User: The target is a bacterial YlxR domain-containing protein: MAKTRHIPERRCVACGQKLPKRDLIRVVRTPQGTVTVDPTGKGAGRGAYICTSSDCWSKGLSKGNLDRSLAVSISAEDRDRILDFYRQHVSGTTVTTQ

The starting antibody Fv, numbered sequentially along each chain, is: VH: QVQLVQSGAEVKKPGSSVKVSCKASGYDINDYPINWVRQAPGQGLEYLGIITVLLGLINYNEKFKGRVTITADKSTSTAYMELSSLRSEDTAVYYCARFSDPTRSSKDYTAVWGQGTMVTVSS VL: DVVMTQSPLSLPVTLGQPASISCRSSQSLLDFDGFNYLYWFQQRPGQSPRRLIYQASNRDSGVPDRFSGSGSGTDFTLKISRVEAEDVGVYYCMQTLQQPPTFGQGTKLEIK

Modelled complex:
């Protein structure tokens, strides 16, 4: 087998698919209880991972998958900020399944 | 003034590669995704791929499977698109573009296209 | 891939008259956030495209108010209330909800 770099895998909180961690986006509940996107993956706090699909982000934010995984009720302010991030950086990067 | 400035026109032979640069000025390339689109003579627009520098994500149109490589250099605020194994049907104007929308937290940004780079593939 | 279908493909218009361009997508472009991920671009002869409309209905900065976008889901329309000489060019719709982003075929607007 050719040399490969091992990439840790995580499950998407919405669809349950196991993917390389670098292909997922981490959402973190900080020790202070703030919920935010963690682009580097290195922020302190409890994390949940979500893939880039529109369906998964809908389940994470609108169906409560992120709230349950992070054991928190995401505030309206935090939810708005996470939605702005989705629109700016995530929307349009979703892979079309065949 | 937000601008995307591309490298100059190129003439290439079939089987070779071309690398088009796209320099962002007036903003930091890390803040918005850069899209690559092409337009063959007399034809419509065709999407090639996107780089989201902030997230380290690159997505390609599967049509170009393995022939397109998109990169960026944060220190020079420049994105690159390389197309390999060139064919005559790859003759087109290649554009980089920023399509980012205004958000509630930021109202001060502009959608912008680069000036285009003509790539001609002929023997 | 999401198919974007424009009509008409050729649109001759008398100066000062209204123009309307239809764009239909093979899948809904309305996302969970309540936005339609549909853009309209104008490409004047010999120029790069220019964004006119984002999120189906919002005019981009510097776009004259004679341009308006409407629609939701799968059916979208660009209207020009009074066509001016500088409006000559090709108009494209584009979706960005699903990878790859895809364009309509283009509508060539000409003054008759």
């Amino acid at each position: 087998m050719a040399k490969t770099r091992h990439i840790p895998e995580r499950r998407c909180v919405a669809c349950g698919q196991k993917l390389p961690k670098r292909d997922l986006i981490r959402v973190v509940r900080t020790p202070q209880g703030t919920v935010t996107v963690d682009p580097t993956g290195k922020g302190a706090g409890r994390g949940a991972y979500i893939c880039t699909s529109s369906d998964c982000w809908s389940k994470g934010l609108s169906k409560g998958n992120l709230d349950r995984s992070l054991a928190v009720s995401i505030s309206a302010e935090d939810r708005d900020r996470i939605l702005d991030f989705y629109r700016q950086h995530v929307s349009g990067t979703t892979v079309t399944t065949q | 003034q937000v601008q995307l400035v591309q490298s100059g026109a190129e003439v290439k032979k079939p089987g070779s590669s071309v690398k088009v640069s796209c320099k962002a000025s007036g903003y930091d390339i890390n803040d918005y995704p850069i899209n690559w689109v092409r337009q063959a003579p007399g034809q419509g627009l065709e999407y090639l791929g996107i780089i989201t520098v902030l997230l380290g994500l690159i997505n390609y149109n599967e049509k170009f499977k393995g022939r397109v490589t998109i990169t960026a250099d944060k220190s020079t605020s420049t994105a690159y698109m390389e197309l390999s194994s060139l064919r005559s049907e790859d003759t087109a104007v290649y554009y980089c573009a920023r399509f980012s929308d205004p958000t509630r937290s930021s109202k001060d940004y502009t959608a912008v296209w680069g000036q285009g780079t003509m790539v001609t593939v002929s023997s | 891939d999401v198919v974007m279908t424009q009509s008409p493909l050729s649109l001759p218009v008398t100066l000062g008259q209204p123009a309307s361009i239809s764009c239909r997508s093979s899948q809904s472009l309305l996302d969970f956030d309540g936005f339609n991920y549909l853009y309209w671009f104008q490409q004047r002869p010999g120029q790069s495209p220019r964004r006119l409309i984002y999120q189906a209905s919002n005019r981009d900065s510097g776009v004259p108010d004679r341009f308006s976008g409407s629609g939701s889901g799968t059916d979208f329309t660009l209207k020009i209330s009074r066509v001016e000489a500088e409006d000559v060019g090709v108009y494209y719709c584009m979706q960005t909800l699903q990878q790859p982003p895809t364009f309509g075929q283009g509508t060539k607007l000409e003054i008759k």

Expert: All structures and effects here are computed rather than measured, with each outcome reflecting how a predicted interface is rated.

User: What does heavy p.Thr52Ser + light p.Asp31Asn do?

Expert: Predicted affinity increases, and this mutant becomes the best design so far. The contacts do not explain why. Heavy Thr52 rests against target His89, which serine only grazes. Light Asp31 hydrogen-bonds to target Ser54 and Tyr86, while asparagine hardly reaches them here.

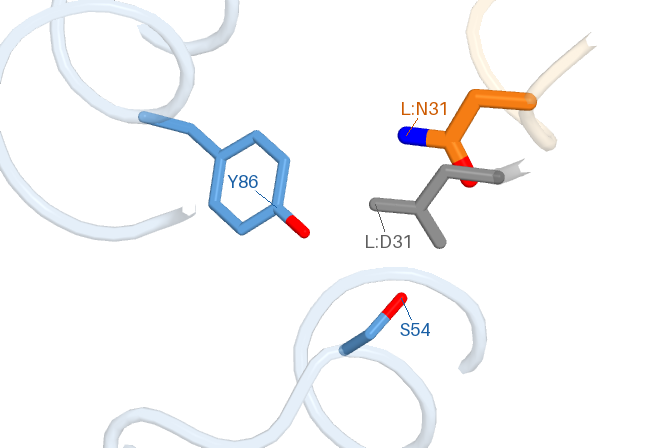
Light p.Asp31Asn beside target Ser54 and Tyr86, with the old side chain gray, the new one orange and target residues blue. Here and below, any dashes link polar atoms that lie close in one sampled model; the description keeps to bonds found in a majority of the models.

User: How does heavy p.Asn30Thr + p.Ser52His compare with that?

Expert: By the model, it is less likely to bind, so neither replacement stays. Heavy position 30 has no lasting contact either way. Heavy His52 packs against target His89 and hydrogen-bonds to it, and heavy Tyr32 joins in, but heavy Pro33 and Leu54 lose that histidine. The bulkier ring may gain its contact at its neighbors' expense.

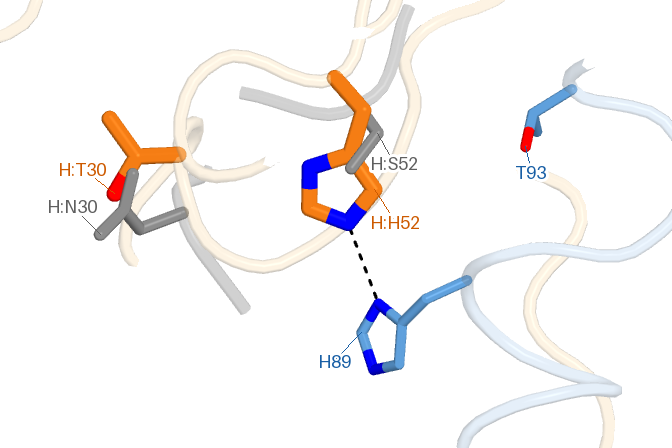
Heavy p.Asn30Thr + p.Ser52His, shown with target His89 and Thr93.

User: What about light p.Asn31Met + p.Phe35Tyr?

Expert: This pair increases predicted affinity and is carried forward. In place of asparagine's faint contacts, light Met31 lies against target Trp57 and Tyr86, aromatic partners that suit a flexible, nonpolar side chain. Light Phe32 gives up those two and picks up target Ser62. At light 35, either ring packs against target Arg87. Since the replacements arrive together, neither can take the credit alone.

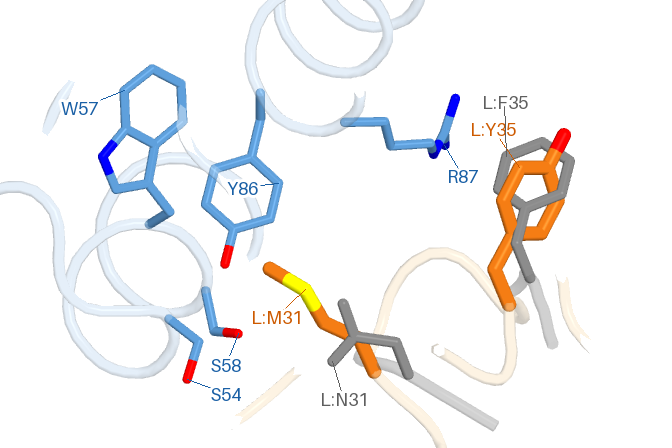
Light p.Asn31Met + p.Phe35Tyr among target Ser54, Trp57, Ser58, Tyr86 and Arg87.

User: And light p.Phe32Pro?

Expert: Predicted affinity decreases, so phenylalanine stays. From CDR-L1, its ring covers target Ser58, Leu61, Ser62 and Leu83. Proline keeps only the serines. Losing both leucines probably removes useful hydrophobic packing, and a new hydrogen bond from light Gln98 to target Ser54 does not appear to compensate.

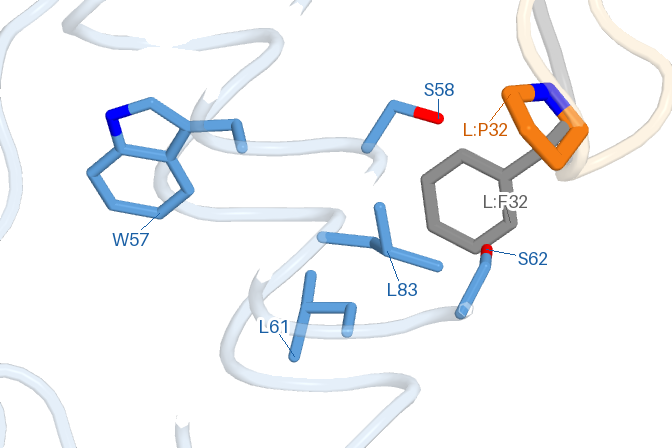
Light p.Phe32Pro with target Trp57, Ser58, Leu61, Ser62 and Leu83.

User: What happens with heavy p.Pro33Ser + light p.Pro101Tyr?

Expert: The model makes this mutant far less likely to bind, and it is dropped. Heavy Pro33 in CDR-H1 sits against target His89 and Thr93, whereas serine hydrogen-bonds to the backbone of target Gln88. Light position 101 trades a marginal contact with target Gly92 for one with Ser91. Heavy Ile50 also loses target Thr93. Reduced packing around His89 and Thr93 is a plausible cause, though either replacement could be responsible.

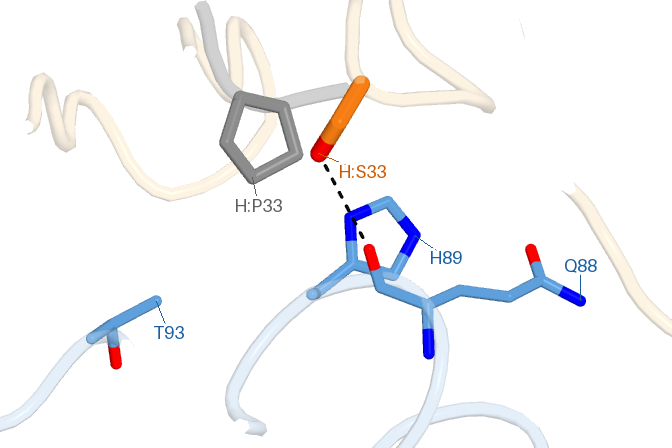
Heavy p.Pro33Ser near target Gln88, His89 and Thr93.

User: How does heavy p.Leu54Ser + light p.Gln99Asn fare?

Expert: It decreases predicted affinity, leaving the best design so far unchanged. Heavy Leu54 in CDR-H2 fits against target Pro39, Phe85 and His89, a largely nonpolar patch where small, polar serine only brushes Pro39. In CDR-L3, light Gln99 hydrogen-bonds to the backbone of target Gly92 and Thr93. The shorter asparagine bonds to target Thr94 instead. Both the lost packing and the altered bonding may matter.

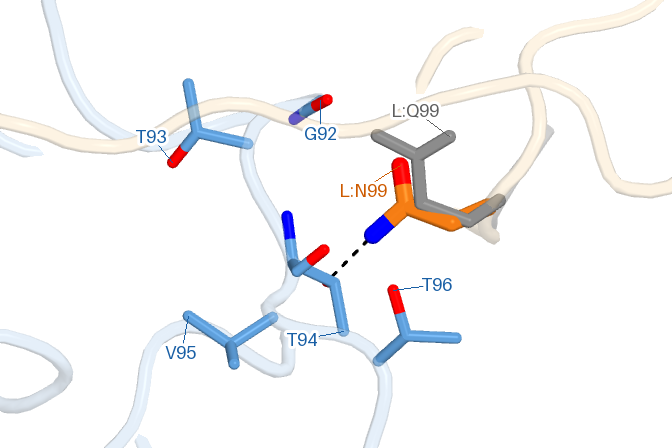
Light p.Gln99Asn alongside target Gly92, Thr93, Thr94, Val95 and Thr96.

User: What is the effect of heavy p.Tyr32Ser + light p.Tyr37Asp?

Expert: Binding is less likely, by the model, and both tyrosines are retained. Heavy Tyr32 leans on target Gln88, while serine finds no stable partner. Light Tyr37 spans target Tyr86, Arg87 and Ser91, and aspartate exchanges all that for a salt bridge to Arg87. The charge pair seems insufficient to offset the removal of two aromatic surfaces.

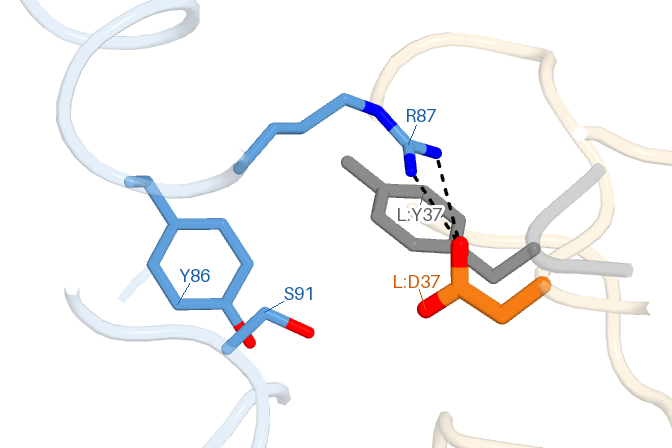
Light p.Tyr37Asp with target Tyr86, Arg87 and Ser91.

User: And heavy p.Asp101Leu?

Expert: Predicted affinity increases, making this the best design so far. Both residues at this CDR-H3 position form a backbone hydrogen bond with target Gln88, but leucine also packs against target Arg87. Arginine has a hydrocarbon stretch below its charged tip, which may be why a nonpolar neighbor suits it. Elsewhere, light Gln98 gains a hydrogen bond to target Ser54, and heavy Asp31 loses a backbone bond with target His89.

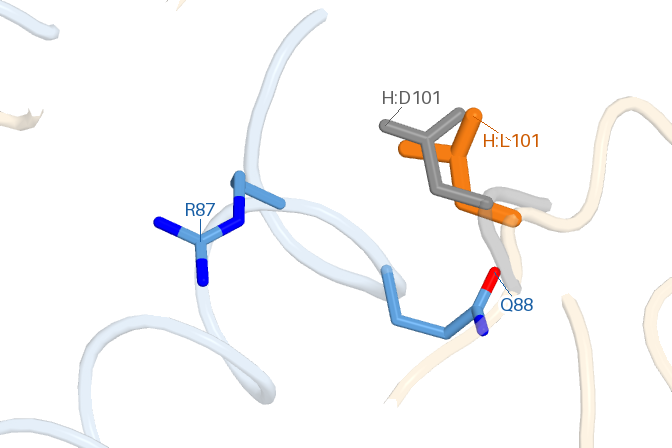
Heavy p.Asp101Leu beside target Arg87 and Gln88.

User: What does heavy p.Ser52Thr + light p.Met31Asn give?

Expert: Predicted affinity is about the same, so the pair is not adopted. Heavy Thr52 meets target His89, where serine has no persistent contact. Light Met31 packs against target Trp57, Ser58 and Tyr86, while asparagine hydrogen-bonds to target Ser54 and Tyr86. Light Phe32 shifts from target Leu61 and Ser62 to Trp57 and Tyr86. CDR-L1 appears to have two comparable ways of covering this surface.

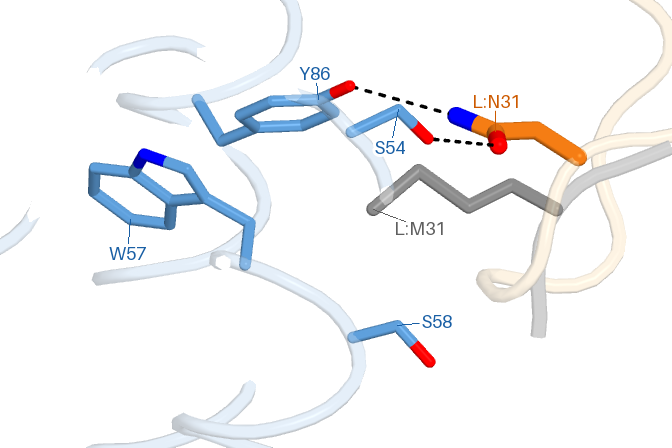
Light p.Met31Asn among target Ser54, Trp57, Ser58 and Tyr86.

User: And heavy p.Ser52Thr alone?

Expert: The model finds it about as likely to bind, and serine remains. Threonine skims target His89 and Thr93, which serine does not steadily reach. Heavy Asn59 gains a hydrogen bond to the backbone of target Thr94, and heavy Arg104 a salt bridge to target Asp84, without evident benefit. Together with the previous mutant, this suggests that light p.Met31Asn is also roughly neutral.

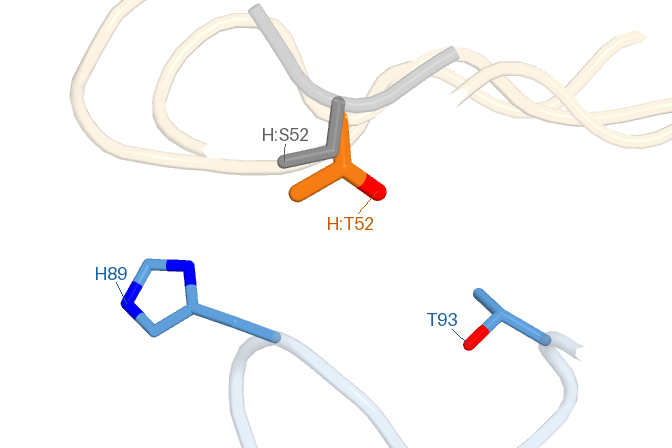
Heavy p.Ser52Thr near target His89 and Thr93.

User: How about light p.Asp33Trp + p.Tyr35Trp?

Expert: There is a large decrease in predicted affinity, and neither is kept. Light Asp33 touches target Leu83 and forms a salt bridge with target Arg87, but tryptophan preserves only the Leu83 contact. Light Trp35 lies against Arg87 as tyrosine does. Nearby, light Met31 loses target Trp57 and light Phe32 loses target Leu61. The missing charge pair and the bulk of two indole rings in one loop are both plausible causes.

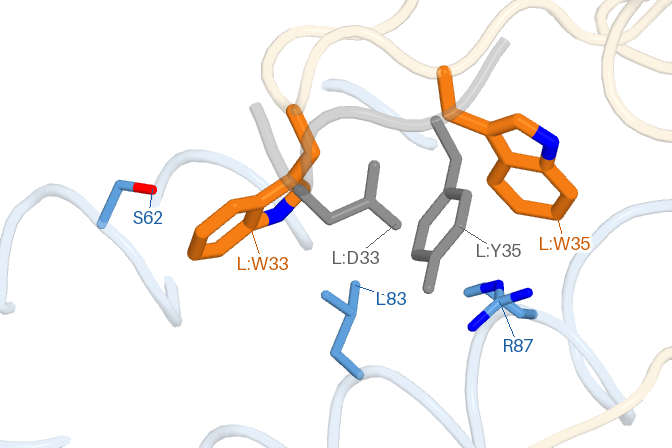
Light p.Asp33Trp + p.Tyr35Trp with target Ser62, Leu83 and Arg87.

User: What comes of heavy p.Leu57Met + light p.Phe32Leu?

Expert: Predicted affinity hardly moves, so the best design so far stands. Heavy Met57 turns leucine's glancing contacts with target Asp23, Ile25, Thr52, Thr93 and Val95 into closer packing. Light Leu32 keeps target Ser58 but loses Leu61, Ser62 and Leu83. A gain on one chain may cancel a loss on the other, or both effects may be small.

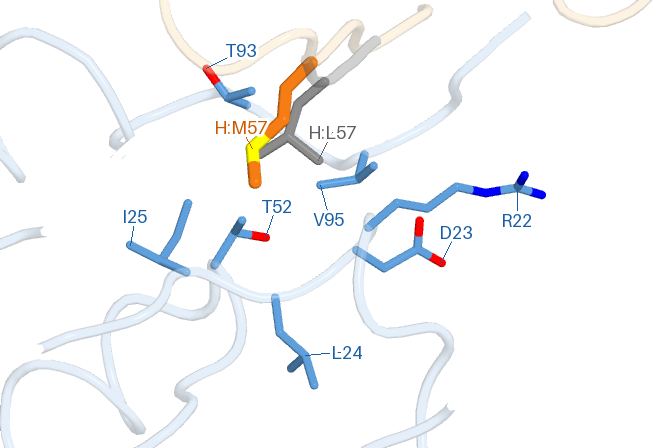
Heavy p.Leu57Met among target Arg22, Asp23, Leu24, Ile25, Thr52, Thr93 and Val95.

User: What about heavy p.Asn59His + light p.Tyr37Leu?

Expert: This mutant is less likely to bind, according to the model, and is set aside. Heavy Asn59 contacts target Thr93 and Thr94, while histidine holds only Thr94. Light Leu37 loses tyrosine's packing against target Tyr86 and Arg87 and scarcely reaches Ser91. Thinner contact at either site could account for the result.

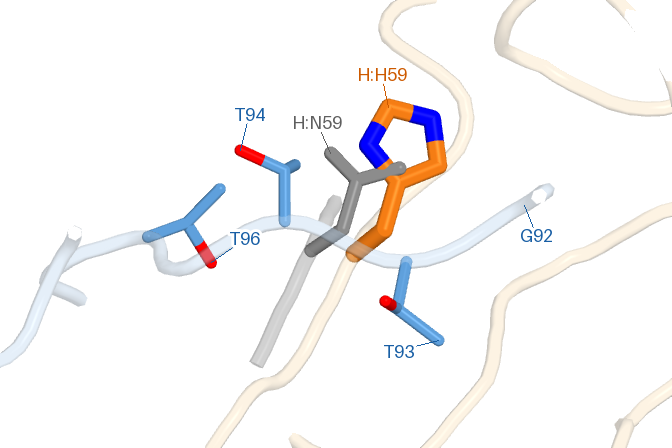
Heavy p.Asn59His beside target Gly92, Thr93, Thr94 and Thr96.

User: And light p.Met31Asn + p.Pro101Phe?

Expert: Predicted affinity increases, and both replacements are carried forward. Light Asn31 again swaps methionine's packing for hydrogen bonds to target Ser54 and Tyr86, with light Phe32 moving onto target Trp57 and Tyr86. Light Pro101 rests on target Gly92, whereas phenylalanine only grazes target Ser91. Because Asn31 looks neutral in the earlier comparison, Phe101 may contribute, but it is never tested alone and its sparse contact does not explain a gain.

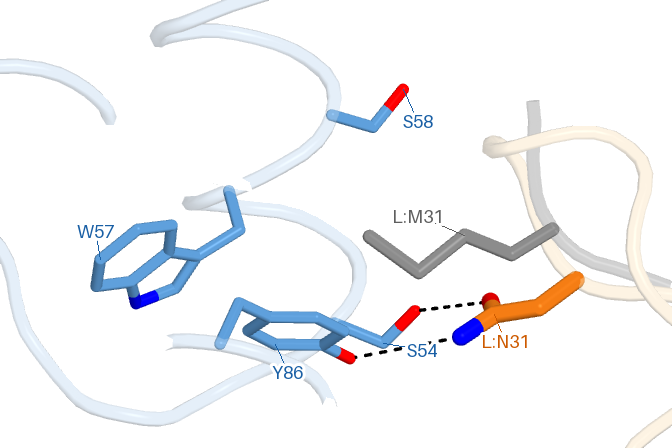
Light p.Met31Asn with target Ser54, Trp57, Ser58 and Tyr86.

User: What does heavy p.Tyr32Ile do?

Expert: It leaves predicted affinity essentially unchanged, and tyrosine stays. Isoleucine packs against target Gln88 just as tyrosine does, which suggests that this contact does not require an aromatic ring. Heavy Arg104 loses a backbone hydrogen bond with target Asp84 at no apparent cost.

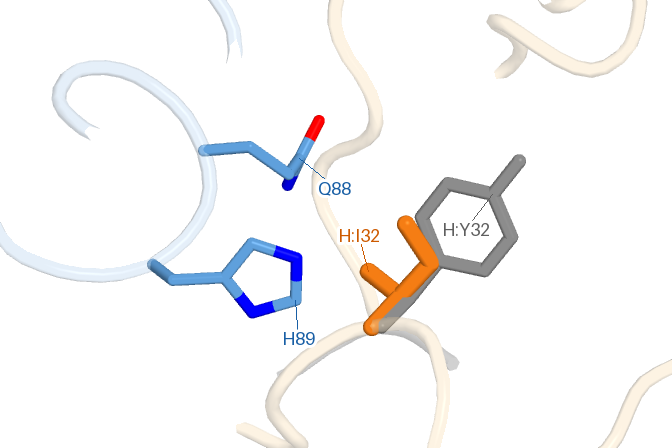
Heavy p.Tyr32Ile near target Gln88 and His89.

User: Which design ranks highest overall?

Expert: The one that differs from the start by heavy p.Thr52Ser + p.Asp101Leu and light p.Asp31Asn + p.Phe35Tyr + p.Pro101Phe. By the model, it is far more likely to bind than the starting design, and its interface is predicted with confidence.

Its sequence is: VH: QVQLVQSGAEVKKPGSSVKVSCKASGYDINDYPINWVRQAPGQGLEYLGIISVLLGLINYNEKFKGRVTITADKSTSTAYMELSSLRSEDTAVYYCARFSLPTRSSKDYTAVWGQGTMVTVSS VL: DVVMTQSPLSLPVTLGQPASISCRSSQSLLNFDGYNYLYWFQQRPGQSPRRLIYQASNRDSGVPDRFSGSGSGTDFTLKISRVEAEDVGVYYCMQTLQQPFTFGQGTKLEIK

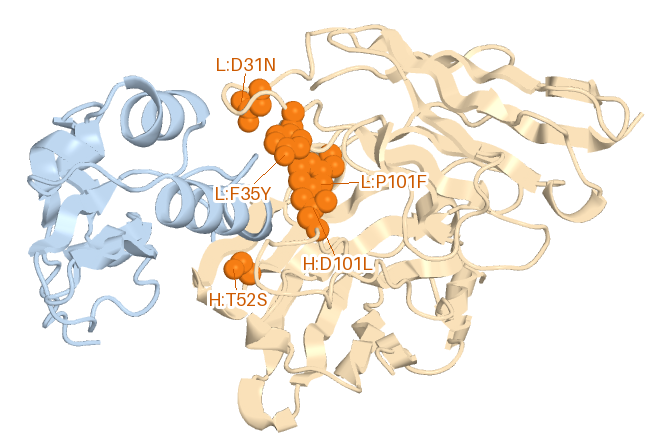
The whole final complex, with the target pale blue, the binder pale orange and side chains that differ from the start as orange spheres.

User: What does this target want from a binder?

Expert: The predictions favor surrounding target Arg87 with both charge and packing: aspartate at light 33, aromatic rings at light 35 and 37, and leucine at heavy 101. That leucine is the only replacement that increases predicted affinity when tested alone. Around target Trp57, Leu83 and Tyr86, they favor phenylalanine at light 32, beside either a hydrogen-bonding asparagine or a nonpolar methionine at light 31.

Target Phe85 and His89 are best served in the models by nonpolar side chains, with heavy Leu54 and Leu55 covering both and heavy Pro33 against the histidine. Heavy 52 accepts serine or threonine, and heavy 32 tyrosine or isoleucine. Along the target loop from Gly92 to Thr94, the preferred design keeps the polar heavy Asn59 and light Gln99.

The predictions argue against proline at light 32. With less certainty, because the evidence comes from paired replacements, they also disfavor serine at heavy 32, 33 or 54, histidine at heavy 52 or 59, losing the ring at light 37, and tryptophans at light 33 and 35. A new hydrogen bond or salt bridge is generally a poor trade in these models when it costs existing packing.